# A minibinder against an OmpH family protein

The target is an OmpH family outer membrane protein from Cytophagia.

Target sequence: MKRKFLVMVALVLMTTAVKAQGTKIGYTFLEYIVFNMPEMESINSDLETYYGQLQAQIQAKQKDLETKYQQLQQMAQQPNANQVVLQEKENEFLTLQDQLQKFSAQAEQAYGVKQAEKINPIYNKVQDAIEAVRKENGYAMIINSKAGASAGIVLASDESLNITELVFKKLGVPMPEQAPEESAAPTTGNGNN

Starting binder: KKIIKRLAKNLLQNAAQELKTALRFAKRVKKYNGGSGSKVVKKVKKNFKEVTKRIAKIAKELA

A model of the two together, with the target as the first chain:
Amino acid sequence: MKRKFLVMVALVLMTTAVKAQGTKIGYTFLEYIVFNMPEMESINSDLETYYGQLQAQIQAKQKDLETKYQQLQQMAQQPNANQVVLQEKENEFLTLQDQLQKFSAQAEQAYGVKQAEKINPIYNKVQDAIEAVRKENGYAMIINSKAGASAGIVLASDESLNITELVFKKLGVPMPEQAPEESAAPTTGNGNN
Amino acid sequence: KKIIKRLAKNLLQNAAQELKTALRFAKRVKKYNGGSGSKVVKKVKKNFKEVTKRIAKIAKELA
Repeated sequence: MKRKFLVMVALVLMTTAVKAQGTKIGYTFLEYIVFNMPEMESINSDLETYYGQLQAQIQAKQKDLETKYQQLQQMAQQPNANQVVLQEKENEFLTLQDQLQKFSAQAEQAYGVKQAEKINPIYNKVQDAIEAVRKENGYAMIINSKAGASAGIVLASDESLNITELVFKKLGVPMPEQAPEESAAPTTGNGNN
Repeated sequence: KKIIKRLAKNLLQNAAQELKTALRFAKRVKKYNGGSGSKVVKKVKKNFKEVTKRIAKIAKELA
């Protein structure tokens, strides 16, 4: 009984000691990495074409509505305008307006679906690279923070825990130079070199 | 009449909805494309400008 307890305690201590050696937490910027993947250039081009196709259809329907309004305005200004005909033309206009509103909503949803279909594989590829870097370097967890956002989760950390460069290296993608735009903190360069 | 004023109001409401949709597209594009330089962002801004011009014209005709 006492020897079995000592063996069990030793096994628990061995497992906890191994676990404690591997306890470190890294961080990175998942969306920043994804949006700098080389595939994004082709994806953005495809999405631009798709957006253009949807917008051309919306704009054609909007111009048709404007034409219908002008036709009805001219008919209503005539001295003996037929009220039954005007009512029929109003109903036609309202039907086209409803069709345009429905098409615009469907187009927005379709764009979102297309965008997700194009980008989700890139997210998965970057996520897999983050997991590989986590395992290879002994991190217990990787926290995602938002690049260039005032709402970043990681407010302060040792820069050595930032695995972003390792993730770009794992992906075989050159790490981009810091953009001077929204992702750059406005006043951090003073006192450092 | 009444019909012309009602339809002009509906046309203005449709144009306002168009602007809201263009703004949502611009926000979605900006979120996923990392900023202002994308061809998609430029097209959304151009569409927003065109819609704004139509709204101003329609509002002037109602006055």

Every structure and binding outcome here comes from prediction, and none has been measured.

## Along the two helices and their connecting loop

The first mutant is E18S+R28T+K31W. In the binder's first helix, E18 hydrogen-bonds to target Q62, R28 lies against target Y111, and K31 just grazes target E31 and F35. The result is a large predicted loss. No reliable pose emerges, so there are no new contacts to read and no way to apportion blame. The starting design remains the template, the best design so far.

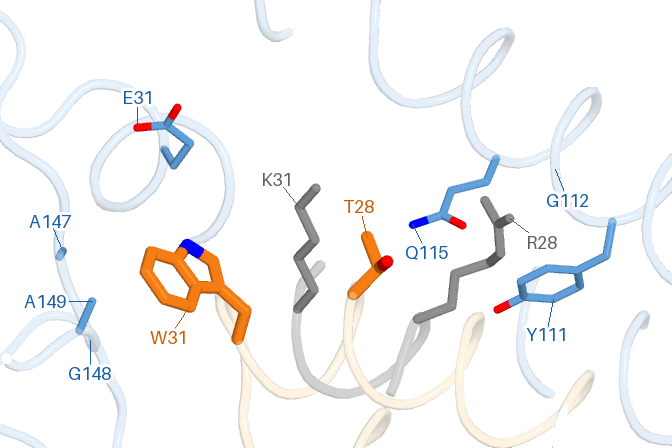
R28T and K31W near target E31, Y111, G112 and Q115, with old side chains gray, new ones orange and target residues blue. Each close-up shows one of several predicted models, with close polar atoms joined by dashes; only those that persist from model to model count as bonds in the text.

A22Q changes a first-helix alanine that has no consistent contact with the target. This substitution is expected to enhance affinity. The glutamine hydrogen-bonds to target Q55, probably because its amide reaches a polar partner that a methyl group cannot. A22Q enters the template.

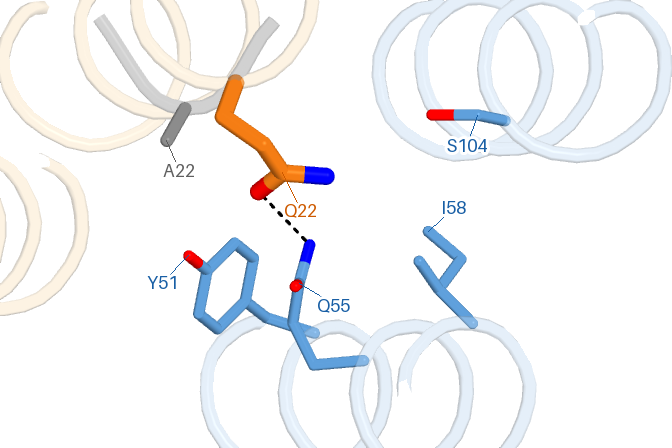
A22Q with target Y51, Q55, I58 and S104.

In the second helix, V40Q replaces a valine resting on target Y51. Predicted binding is essentially unchanged, and the template keeps valine. Glutamine rests on the same ring, suggesting that this contact tolerates a polar side chain.

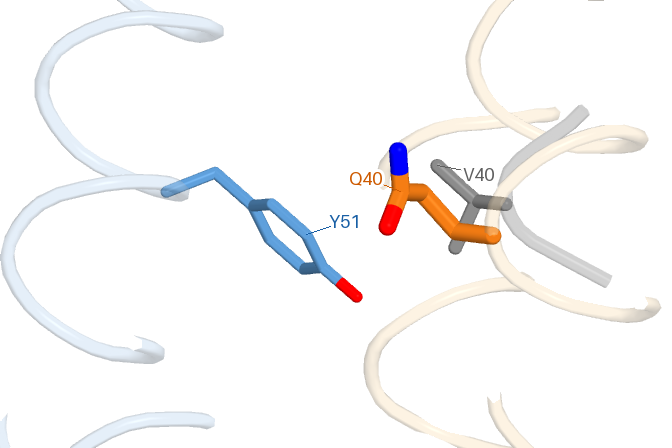
V40Q beside target Y51.

Q22N+Y32F shortens the amide bonded to target Q55 and removes the hydroxyl from a loop tyrosine. Binder Y32 sits among target F35, M40, Q115, I119 and Y123, with a backbone hydrogen bond to N44. The modelled interaction gets weaker, and the mutant is dropped. The pose shifts: N22 only brushes target Y51 and Q55, while F32 trades target F35, Y123 and N44 for I43 and L47. Asparagine may be too short to hold the bond, though either substitution could be responsible.

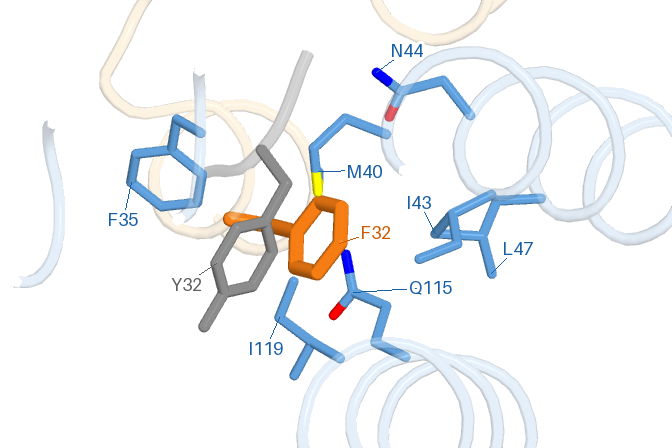
Y32F among target F35, M40, I43, N44, L47, Q115 and I119.

Near the binder's N terminus, I4V trims an isoleucine that contacts target L72, Q73 and A76. The calculation shows no real preference, so isoleucine stays. Valine retains only Q73, and binder S36 picks up target E48 elsewhere. Either the lost packing matters little or the new contact offsets it.

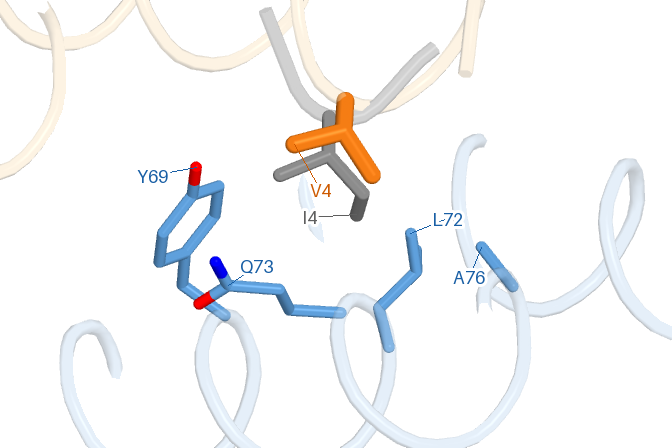
I4V with target Y69, L72, Q73 and A76.

## The face of the first helix and its flanks

A8Y+N10F+T21R enlarges three first-helix residues. A8 is at the edge of contact with target Y69, N10 hydrogen-bonds to target Q97, and T21 lies against target S104. The combination is disfavored by the calculation and is not kept. Each new side chain finds partners on the target: Y8 meets Y69, F10 meets F93 and L94, and R21 meets S104 and A105. However, the Q97 bond goes, binder R24 and R28 lose packing with target E108, and binder F25 loses target L54. The added bulk may unseat the far end of the helix.

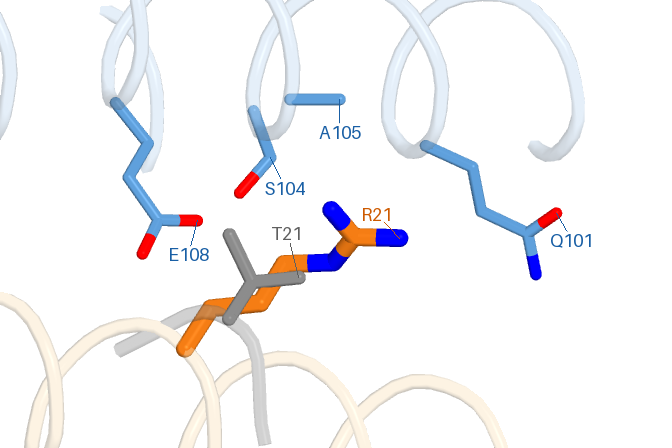
T21R with target Q101, S104, A105 and E108.

Next is Q17F+R28K, on the same helix. Q17 has no regular partner, whereas R28 lies along target E108, Y111 and G112, with a salt bridge to E108 and a backbone hydrogen bond to Q115. This mutant is expected to be a stronger binder and becomes the template. F17 settles against target Q101, and K28 preserves the arginine's interactions while adding a hydrogen bond to the E108 backbone. New ring packing and a retained positive charge plausibly suit this surface, but their contributions cannot be separated.

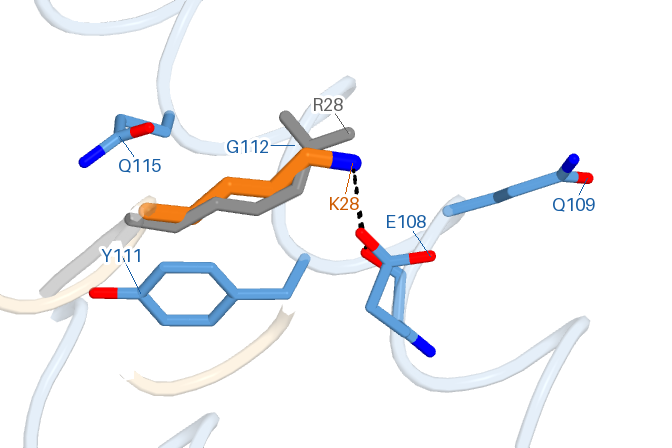
R28K with target E108, Q109, Y111, G112 and Q115.

Y32N+R54N alters the loop and second helix. Y32 contacts target M40, Q115, I119 and Y123, hydrogen-bonding to the last, and R54 forms a salt bridge with target E66. The pair is expected to reduce affinity, leaving the template as it is. N32 touches target F35, Q115 and I119 but loses M40 and Y123, and N54 has no lasting partner. Losing the ring, the charge pair or both could account for this.

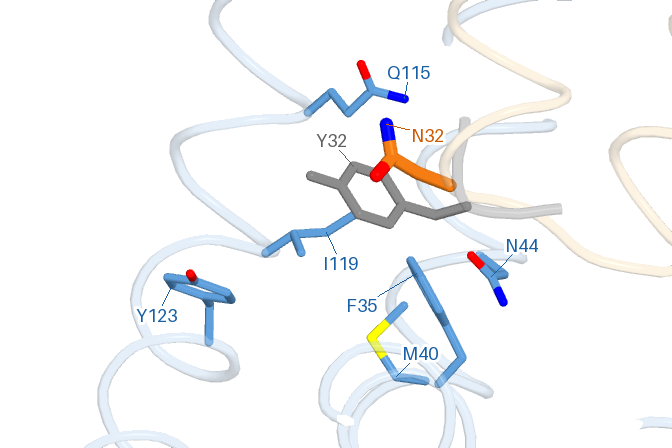
Y32N among target F35, M40, N44, Q115, I119 and Y123.

N47A removes a second-helix amide that hydrogen-bonds to target Y51, Q55 and Q59. The modelled interaction is about as strong as before, and the template retains asparagine. Alanine makes no persistent contact, so those bonds seem to contribute little overall, perhaps because water serves the same groups equally well.

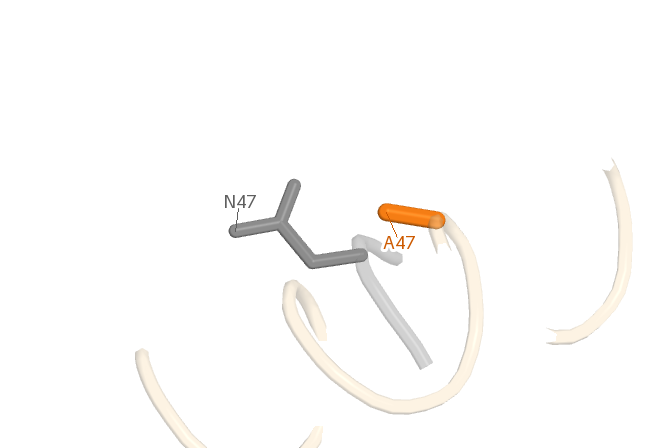
N47A, with the old binder laid onto the new pose and no target residue close enough to draw.

## The loop and neighboring helical positions

In N33F+S36R+V44I, loop residue N33 only skims target N44, S36 has no stable contact, and second-helix V44 leans on target Y51. Together they give a predicted gain, and all three are carried forward. F33 nestles against target M40, N44, L47 and I119, R36 finds no steady partner, and I44 stays on Y51. Covering that largely hydrophobic patch with a ring is an attractive explanation, although N33F is not tested alone.

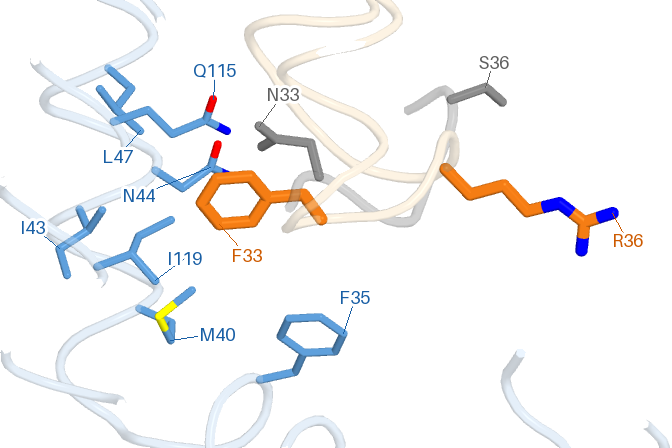
N33F and S36R near target F35, M40, I43, N44, L47, Q115 and I119.

E18L+K39H replaces a first-helix glutamate now only marginally touching target Q55, I58 and Q62, and a loop lysine lying against target E48. The calculation disfavors this mutant, so it is set aside. L18 reaches target L100 and H39 hydrogen-bonds to E48, while binder N10 loses target F93. The local contacts do not explain the outcome, but a mostly neutral histidine may complement E48 less well than lysine.

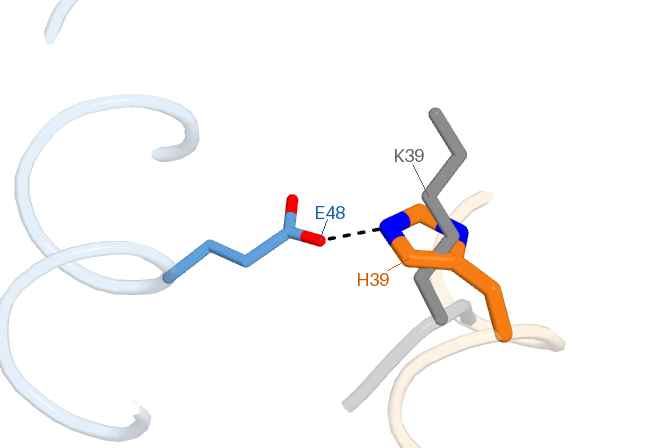
K39H beside target E48, with the old binder laid onto the new pose.

K39L+E50P changes that same lysine next to target E48, along with a second-helix glutamate that grazes target Q59. A weaker binder is expected, and neither substitution is kept. L39 still touches E48, and P50 has no consistent contact. Leucine gives up the charge, as histidine largely does, but proline could also explain the loss by disrupting the helix's backbone hydrogen bonding.

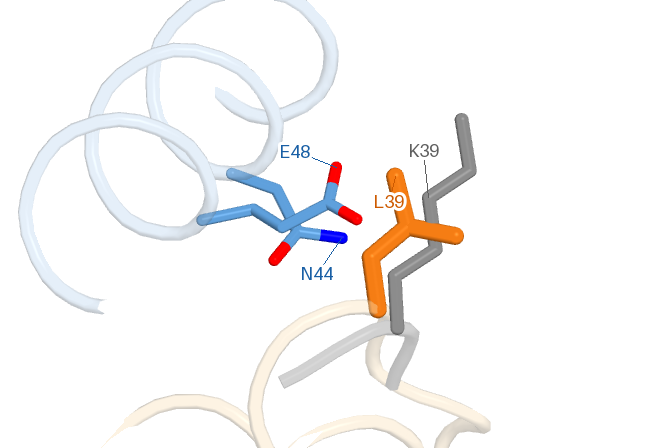
K39L near target N44 and E48.

F17Y+I44V adds a hydroxyl to the ring on target Q101 and restores valine against target Y51. There is no clear predicted gain or loss, and the template stands. Y17 keeps its packing and hydrogen-bonds to the Q101 backbone, while V44 still meets Y51. Unless the effects cancel, neither the hydroxyl nor isoleucine's extra carbon matters much.

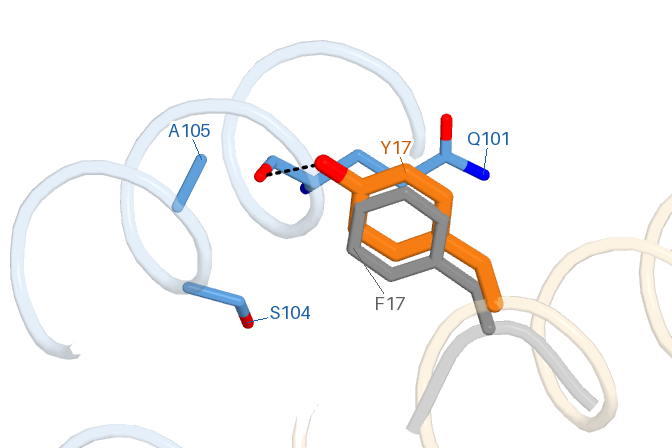
F17Y with target Q101, S104 and A105.

## The target-facing side of the first helix

N10R+A26L changes an asparagine that touches target F93 and Q97, with a backbone hydrogen bond to Q97, and an alanine with no regular contact. The modelled interaction gets stronger, and both substitutions join the template. R10 keeps those interactions and extends to target L94, probably using its long aliphatic stem. L26 makes no steady contact, so any contribution would be indirect, perhaps through helix packing within the binder.

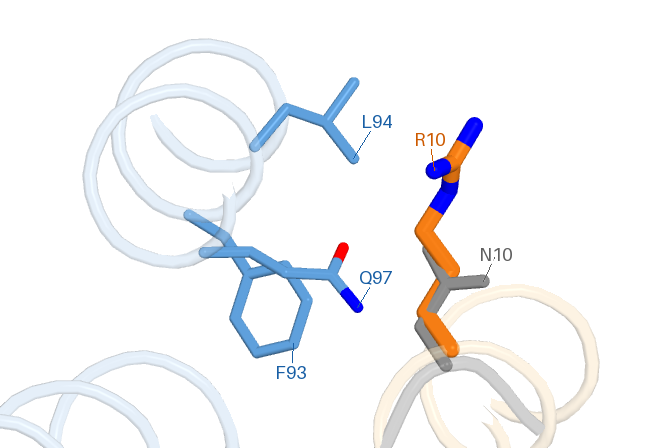
N10R with target F93, L94 and Q97.

F25E puts a carboxylate in place of a ring surrounded by target Y51, L54, A107, E108 and Y111. This is expected to reduce affinity sharply, and phenylalanine is retained. E25 touches only E108, and binder Q22 loses its hydrogen bond to target Y51. The substitution likely empties a hydrophobic pocket while bringing like charges together.

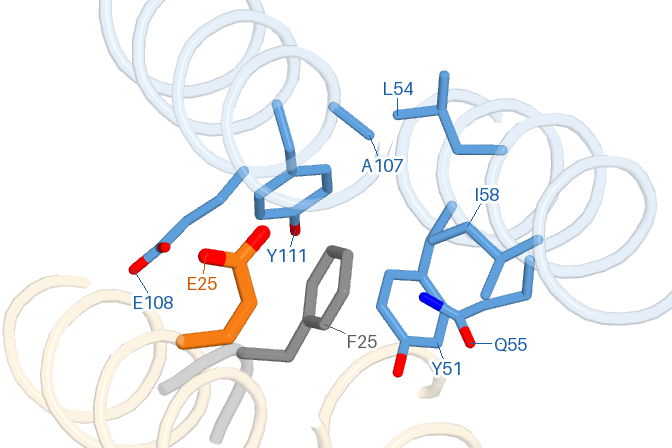
F25E among target Y51, L54, Q55, I58, A107, E108 and Y111.

## What the target asks of a binder

The best design carries N10R+Q17F+A22Q+A26L+R28K+N33F+S36R+V44I. It shows a large predicted gain over the start, with a confidently modelled interface.

Best design: KKIIKRLAKRLLQNAAFELKTQLRFLKKVKKYFGGRGSKVVKKIKKNFKEVTKRIAKIAKELA

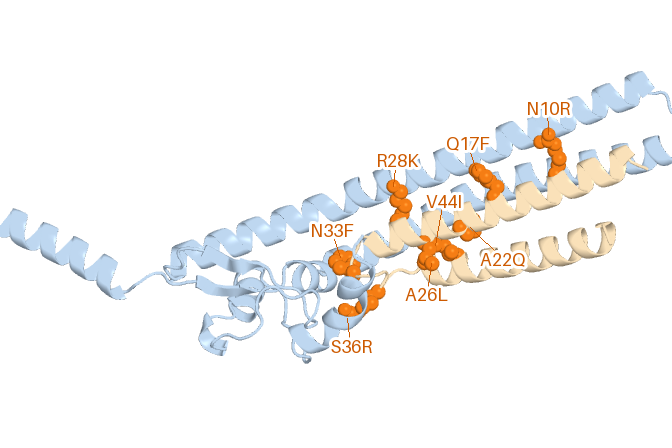
The whole final complex, with the target pale blue, the binder pale orange and side chains that differ from the start as orange spheres.

The predictions favor a long first helix anchored by an aromatic ring at binder position 25, between target Y51 and Y111. They also favor a glutamine at 22 that reaches target Q55. These two positions have the clearest support, because each is changed alone. Toward the N terminus, binder I3, I4, L7 and L11 cover the target's Y69, L72 and F93 surface, though only position 4 is tested, and it tolerates valine.

Evidence from combined substitutions points to a ring at binder position 17 against target Q101, arginine at 10 along target F93, L94 and Q97, and aromatic residues at 32 and 33. Binder Y32 lies by target I119 and Y123. F33 keeps target M40 but otherwise shifts to E31, V34 and F35 in the best design, so its exact seat is less certain. Positive side chains at binder 28, 39 and 54 complement the target's acidic E108, E41/E48 and E66, respectively. Binder positions 40, 44 and 47 appear more forgiving.

Above all, the calculations argue against an acidic residue at binder position 25. More tentatively, they disfavor shortening Q22, replacing Y32, removing those positive charges, placing proline in the second helix, or enlarging positions 8, 10 and 21 all at once.